The target is a prophage protein from Enterobacteriaceae.

Target sequence: MPMKFDEILKQRDKYHADNMETMNINDYRAFLETGALIEKDRHGFVRCALSGEMLAVNPEQIDALIEFLKGIRD

Starting minibinder: PSADEIIRRIAALSPDDQREVIQLMRFYAFLMGGPAAAPLLRLADEEFLRTWTPEDAEDFLEQFLEWLARRRAQ

Structure prediction before any mutation:
Amino acid sequence: MPMKFDEILKQRDKYHADNMETMNINDYRAFLETGALIEKDRHGFVRCALSGEMLAVNPEQIDALIEFLKGIRD
Amino acid sequence: PSADEIIRRIAALSPDDQREVIQLMRFYAFLMGGPAAAPLLRLADEEFLRTWTPEDAEDFLEQFLEWLARRRAQ
């Protein structure tokens, strides 16, 4: 592998902190697909990937979170 | 090693560890290909894992397990 495992972990932390502000939208979409920012766990719970904190634990809460985000985007 | 053997080794991990290693493998694919990795990142886990050479997947898995051991020793 061209990148060592420790560097991969450092890059993950960097993407959670600094890179978000300068990332173009195509990079951001691909980043979301990794599950490294927001993930769905084995129970179907949506979590912050780095902290493990739950954001939504069922489809109804996921829908409510989507509507909340729509409200704050403006 | 074969792809089937590596997939079995990953499937034998705890659900949390299995999710974490696959997430880190997806994040690595993102680091290497950026937005071009998006088709790979949309694959289901088994199909995604089969896109790796067995040698690279084994090396990644071994590094992940070493890291887990260090983290649990703290």

All structures and binding outcomes here are computer predictions, not measurements.

## Variant 1: positions 26 and 42

The binder changed from R to E at position 26 and R to L at position 42. R26 had packed against target T34, while R42 only grazed target E33. Predicted affinity was far lower, and no reliable pose emerged. Removing two positive charges near an acidic residue may have hurt, but the effects could not be separated.

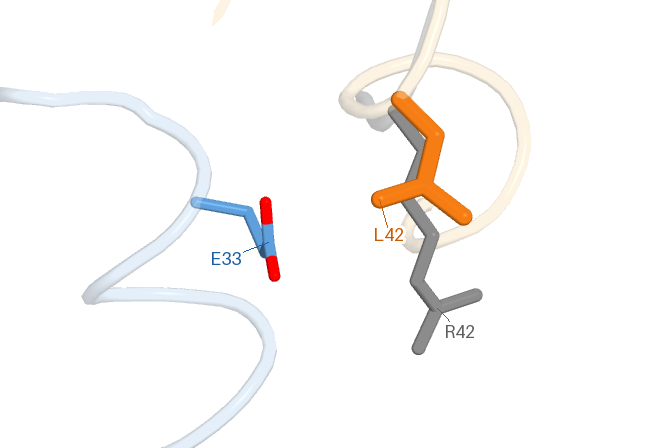
R to L at position 42, overlaid on the parent's pose near target E33, with the old side chain gray, the new one orange and target residues blue. These views use one predicted model apiece and draw its polar contacts as dashes; the text follows the consensus of the predictions, so the two can differ.

## Variant 2: positions 19 and 27

The substitutions were R to P at position 19 and F to A at position 27. R19 had formed a salt bridge with target E39, and F27 had lain against target Q11, R12, Y15, F31, T34 and A36. This variant was predicted to bind much worse and could not be placed confidently. Either change could explain that: proline disrupts helices, and alanine cannot fill a ring's space.

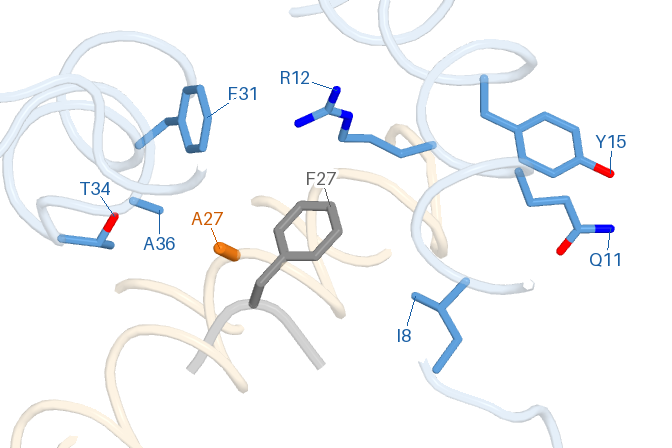
F to A at position 27, with target residues including R12, Y15 and F31.

## Variant 3: positions 15 and 60

Next came P to Q at position 15 and F to I at position 60. P15 had touched target R42, and F60 had covered target M1, F5 and I8. The pair was expected to reduce affinity sharply. No dependable pose was found, though losing an aromatic ring over that hydrophobic patch was a plausible cause.

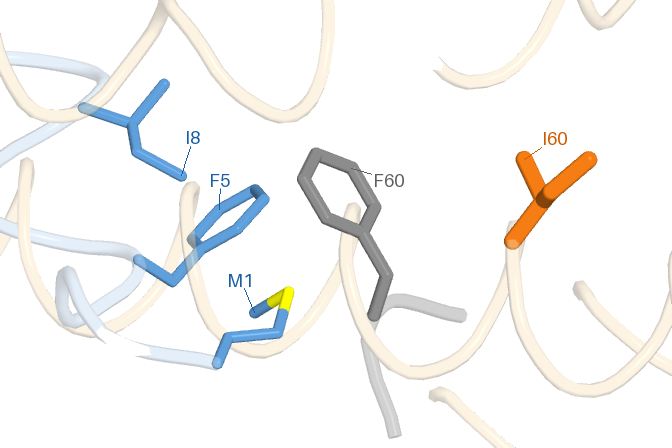
F to I at position 60, overlaid on the parent's pose beside target M1, F5 and I8.

## Variant 4: positions 24 and 35

This variant carried L to V at position 24 and P to G at position 35. L24 had contacted target F5, L9 and R12, and P35 had rested on target N26 and D27. Predicted affinity was higher, making this the new parent. V24 kept F5 and L9, while the binder's G35 made a backbone hydrogen bond to target D27. Glycine has the backbone NH that proline lacks, which may have helped, although valine could also have contributed.

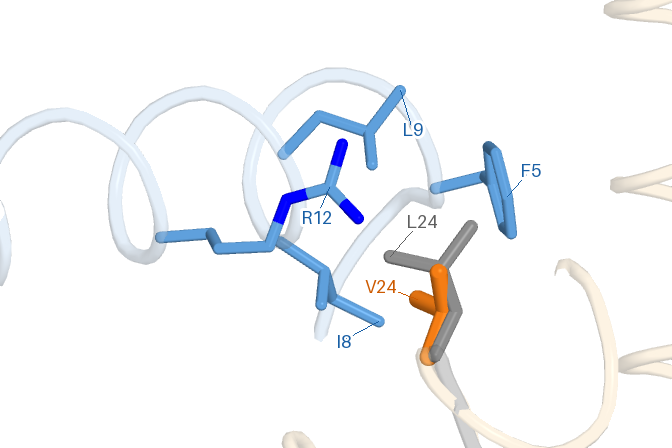
L to V at position 24, with target F5, I8, L9 and R12.

## Variant 5: positions 26 and 60

Here the changes were R to H at position 26, which had touched target T34, and F to Y at position 60, which had sat on the patch around target F5. The variant was predicted to bind far worse than the parent, and its placement was uncertain. Histidine's shorter reach or a hydroxyl in hydrophobic surroundings might have been responsible.

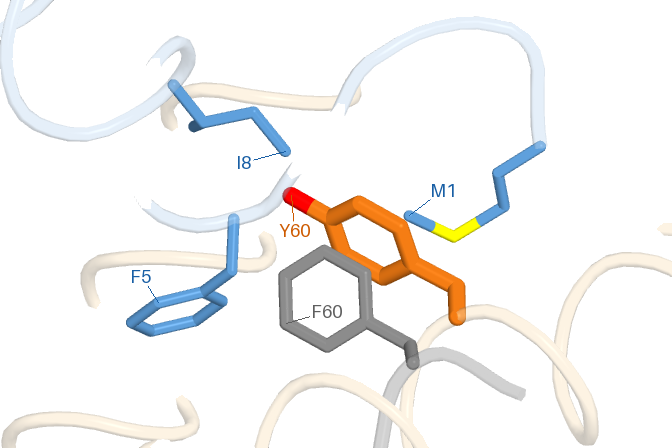
F to Y at position 60, overlaid on the parent's pose near target M1, F5 and I8.

## Variant 6: positions 27 and 59

The binder received F to L at position 27 and D to Y at position 59. F27 had packed on target Q11, R12, Y15, F31 and T34, whereas D59 barely reached target M1. Predicted affinity was lower. Y59 settled against M1, but L27 touched only I8, R12 and F31, and binder R70 lost its salt bridge to target D6. Leucine probably covered the site less fully than the ring had.

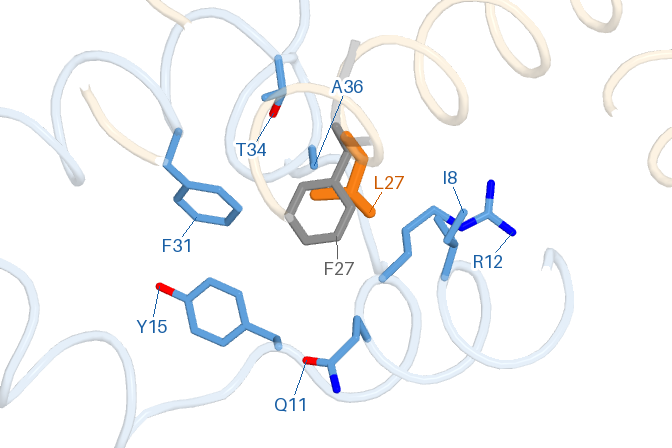
F to L at position 27, with target residues including I8, R12, Y15 and F31.

## Variant 7: position 23

The only substitution was Q to D at position 23. Q23 had hydrogen-bonded to target R12 and packed on target G35 and A36. The change was expected to reduce affinity greatly. D23 sat close to target E39, and binder R19 lost its salt bridge to that residue, suggesting repulsion between the two acids.

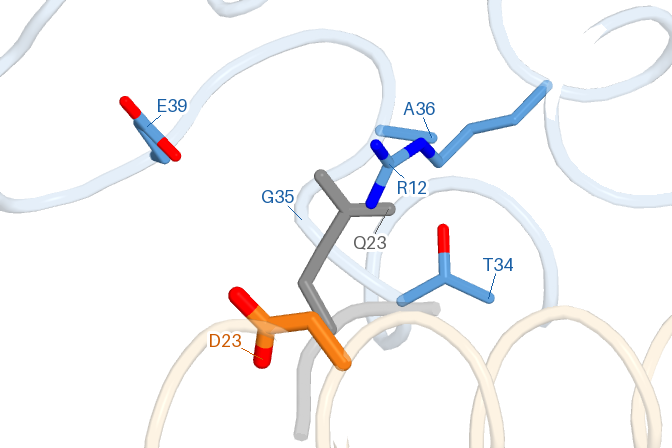
Q to D at position 23, with target residues including R12 and E39.

## Variant 8: position 44

A binder loop changed from A to P at position 44, where alanine had no steady target contact. This variant was predicted to bind better and became the parent. P44 made no lasting contact either, so the interface did not explain the gain. Proline may have stiffened the loop.

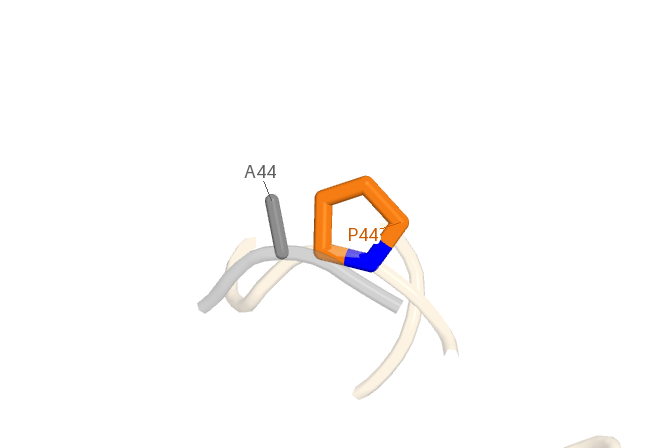
A to P at position 44, with no target residue close enough to draw.

## Variant 9: positions 34 and 58

This variant combined G to R at position 34 with E to A at position 58. G34 had brushed target D27 and A30, and E58 had no persistent contact. The pair was expected to enhance affinity, and both were carried forward. R34 only skimmed target Y15, D27 and A30, and A58 stayed clear of the target. Contacts explained little, though a more positive binder might suit nearby acids such as D27.

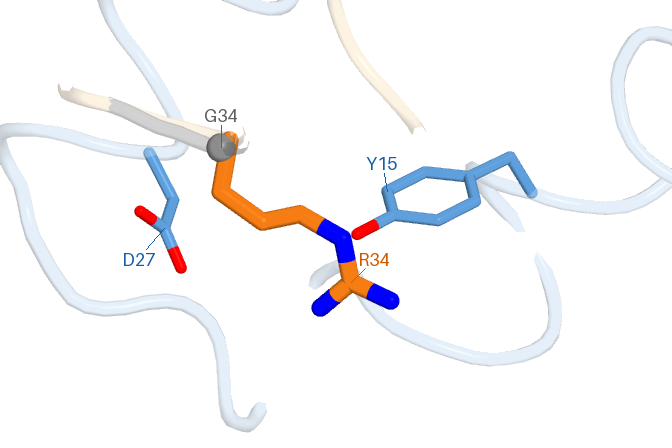
G to R at position 34, with target Y15 and D27.

## Variant 10: positions 30 and 64

The substitutions were F to W at position 30 and F to I at position 64. F30 had packed on target Y15, D27, A30, F31 and T34, and F64 on target F5. Predicted affinity was much lower. W30 gained target M23 and a hydrogen bond to the D27 backbone, and I64 still touched F5. However, binder positions 27, 30 and 31 all lost target Y15, so the larger ring may have disturbed its neighbors' packing.

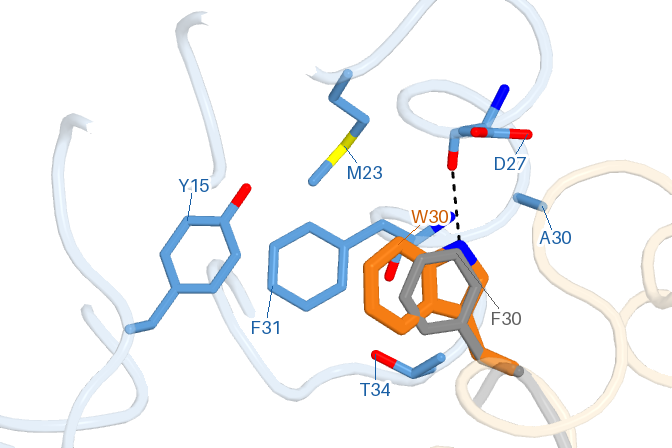
F to W at position 30, with target residues including Y15, M23 and D27.

## Variant 11: positions 27 and 41

Next were F to Y at position 27, in the site around target Y15 and F31, and L to P at position 41, which had contacted target A30 and T34. The variant was predicted to bind far worse, with no trustworthy pose. Proline could have distorted the binder's third helix, and tyrosine's hydroxyl may also have fitted poorly.

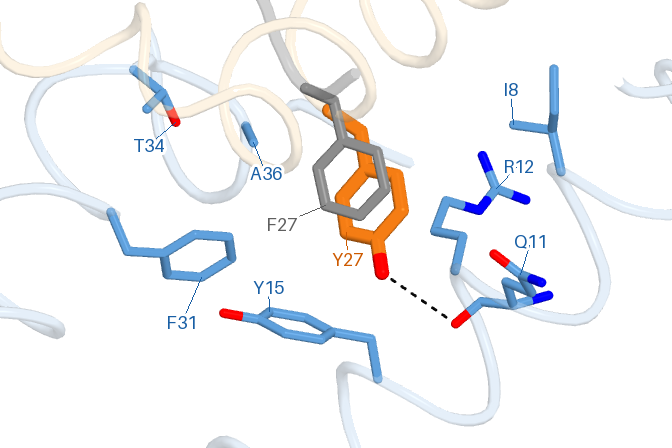
F to Y at position 27, with target residues including Q11, Y15 and F31.

## Variant 12: position 23

The binder changed from Q to G at position 23. In this parent, Q23 had hydrogen-bonded to target R12, E39 and the G35 backbone. Predicted affinity was lower. G23 barely reached target R12 and T34, so the decline probably reflected the missing hydrogen bonds, perhaps along with a less stable helix.

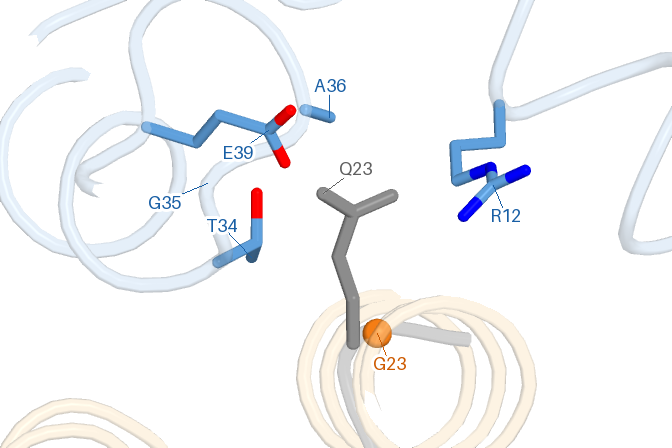
Q to G at position 23, with target residues including R12, G35 and E39.

## Variant 13: positions 38 and 56

This variant had A to V at position 38 and D to E at position 56. A38 had just touched target A30, while D56 had no regular contact. Together they were expected to reduce affinity substantially. V38 pressed on target R29, A30 and E33, and E56 grazed target M1. Binder G35 lost its hydrogen bond to D27 and L41 lost target T34, suggesting that valine wedged the surfaces apart.

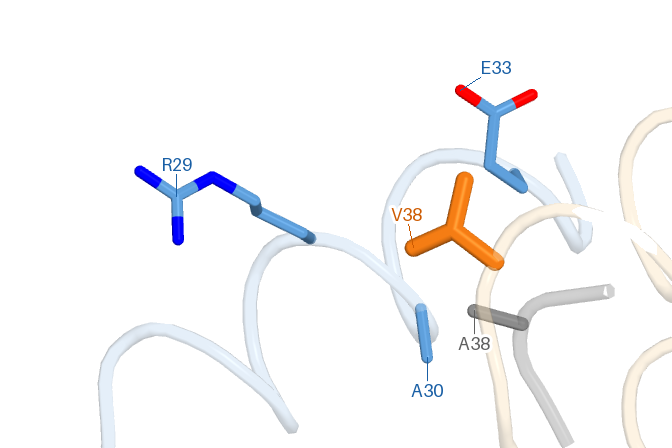
A to V at position 38, with target R29, A30 and E33.

## Variant 14: position 27

The single substitution was F to H at position 27, whose ring had contacted target Q11, R12, Y15, F31 and T34. The variant was predicted to bind much worse. H27 retained R12, Y15 and F31 but lost the other two. A smaller, more polar ring was apparently a poor match for this site.

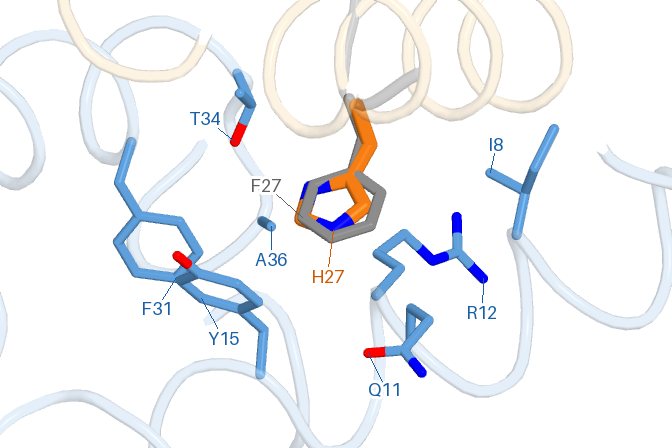
F to H at position 27, with target residues including Q11, Y15, F31 and T34.

## Variant 15: positions 24 and 64

The changes were V to K at position 24 and F to Y at position 64. V24 had packed on target L9 and R12, and F64 on target F5. Predicted affinity was far lower, and the model found no convincing pose. Lysine may have been repelled by R12, and both substitutions added polarity against hydrophobic residues.

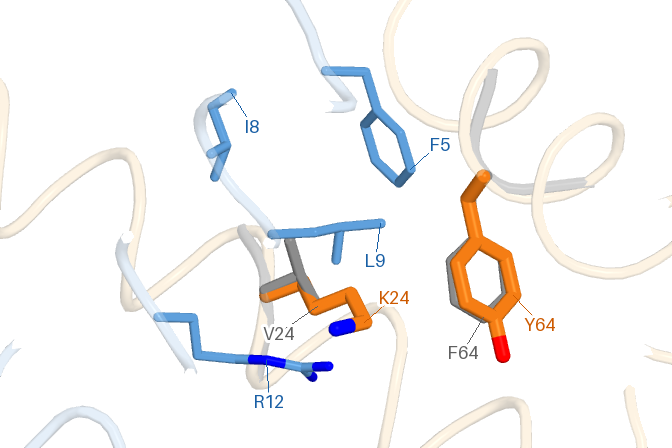
V to K at position 24 and F to Y at position 64, overlaid on the parent's pose near target F5, I8, L9 and R12.

## Variant 16: positions 27 and 28

This variant paired F to Y at position 27 with Y to R at position 28. F27 had occupied its site by target Y15 and F31, and Y28 had covered target M1, P2 and I8. The pair was expected to reduce affinity markedly. Y27 kept the old contacts and added target I8 and A36, but R28 held only I8, and binder Q23 lost its bond to target E39. Poorer hydrophobic coverage at position 28 was a likely factor, though tyrosine at 27 could not be cleared.

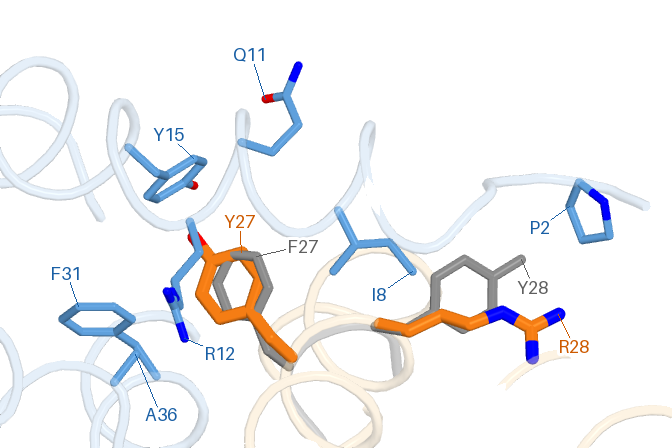
F to Y at position 27 and Y to R at position 28, with target residues including P2, I8, Y15 and F31.

## Variant 17: positions 23 and 28

The binder received Q to Y at position 23 and Y to M at position 28. Q23 had bonded to target R12, E39 and G35, and Y28 had lain on target M1, P2 and I8. This variant was predicted to bind far worse. Y23 hydrogen-bonded to the backbone of target G35 and A36 but not to R12 or E39, while M28 traded target M1 for M3. The new contacts seemingly did not make up for the lost polar links and aromatic packing.

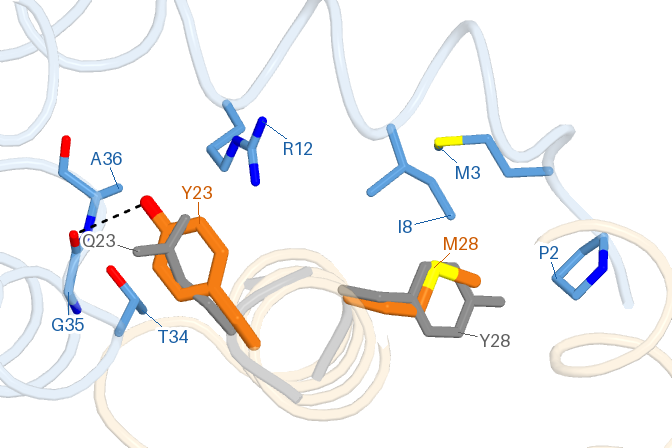
Q to Y at position 23 and Y to M at position 28, with target residues including P2, M3, R12 and G35.

## The resulting design

Variant 9 was the best overall, with a confidently modelled interface and much higher predicted affinity than the start. It carried V24, R34, G35, P44 and A58.

Final sequence: PSADEIIRRIAALSPDDQREVIQVMRFYAFLMGRGAAAPLLRLPDEEFLRTWTPEDAADFLEQFLEWLARRRAQ

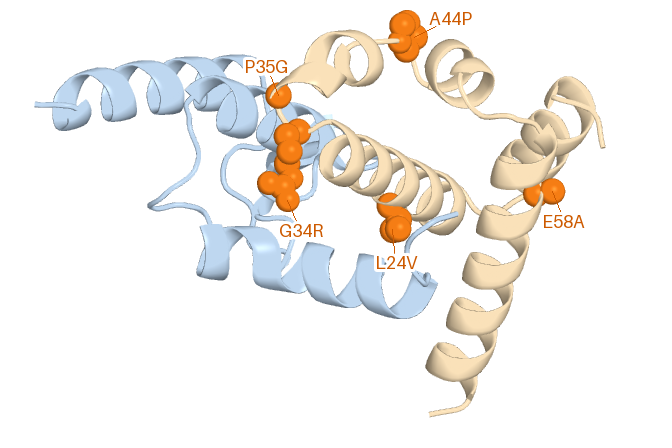
The final complex, with the target pale blue, the binder pale orange and the substituted side chains as orange spheres.

## What this target wants

The predictions favored phenylalanine at binder positions 27 and 30, against target Y15, F31 and T34. They also favored aromatic residues at 28, 60 and 64 over the patch formed by target M1, F5 and I8, with a compact hydrophobic residue at 24 beside target L9. Most of these positions were changed only in pairs, so the clearest evidence was for F27.

Among the polar contacts, glutamine was preferred at 23, where it could bond to both target R12 and E39. The best design also had salt bridges from binder E20 and R70 to target R12 and D6, a backbone hydrogen bond from its G35 to target D27, and a proline in the loop at 44.

The predictions argued against an acid near target E39 and a smaller or more polar residue at 27. More tentatively, they disfavored extra bulk at 30 or 38, charge at 24 or 28, and proline at helical positions 19 and 41.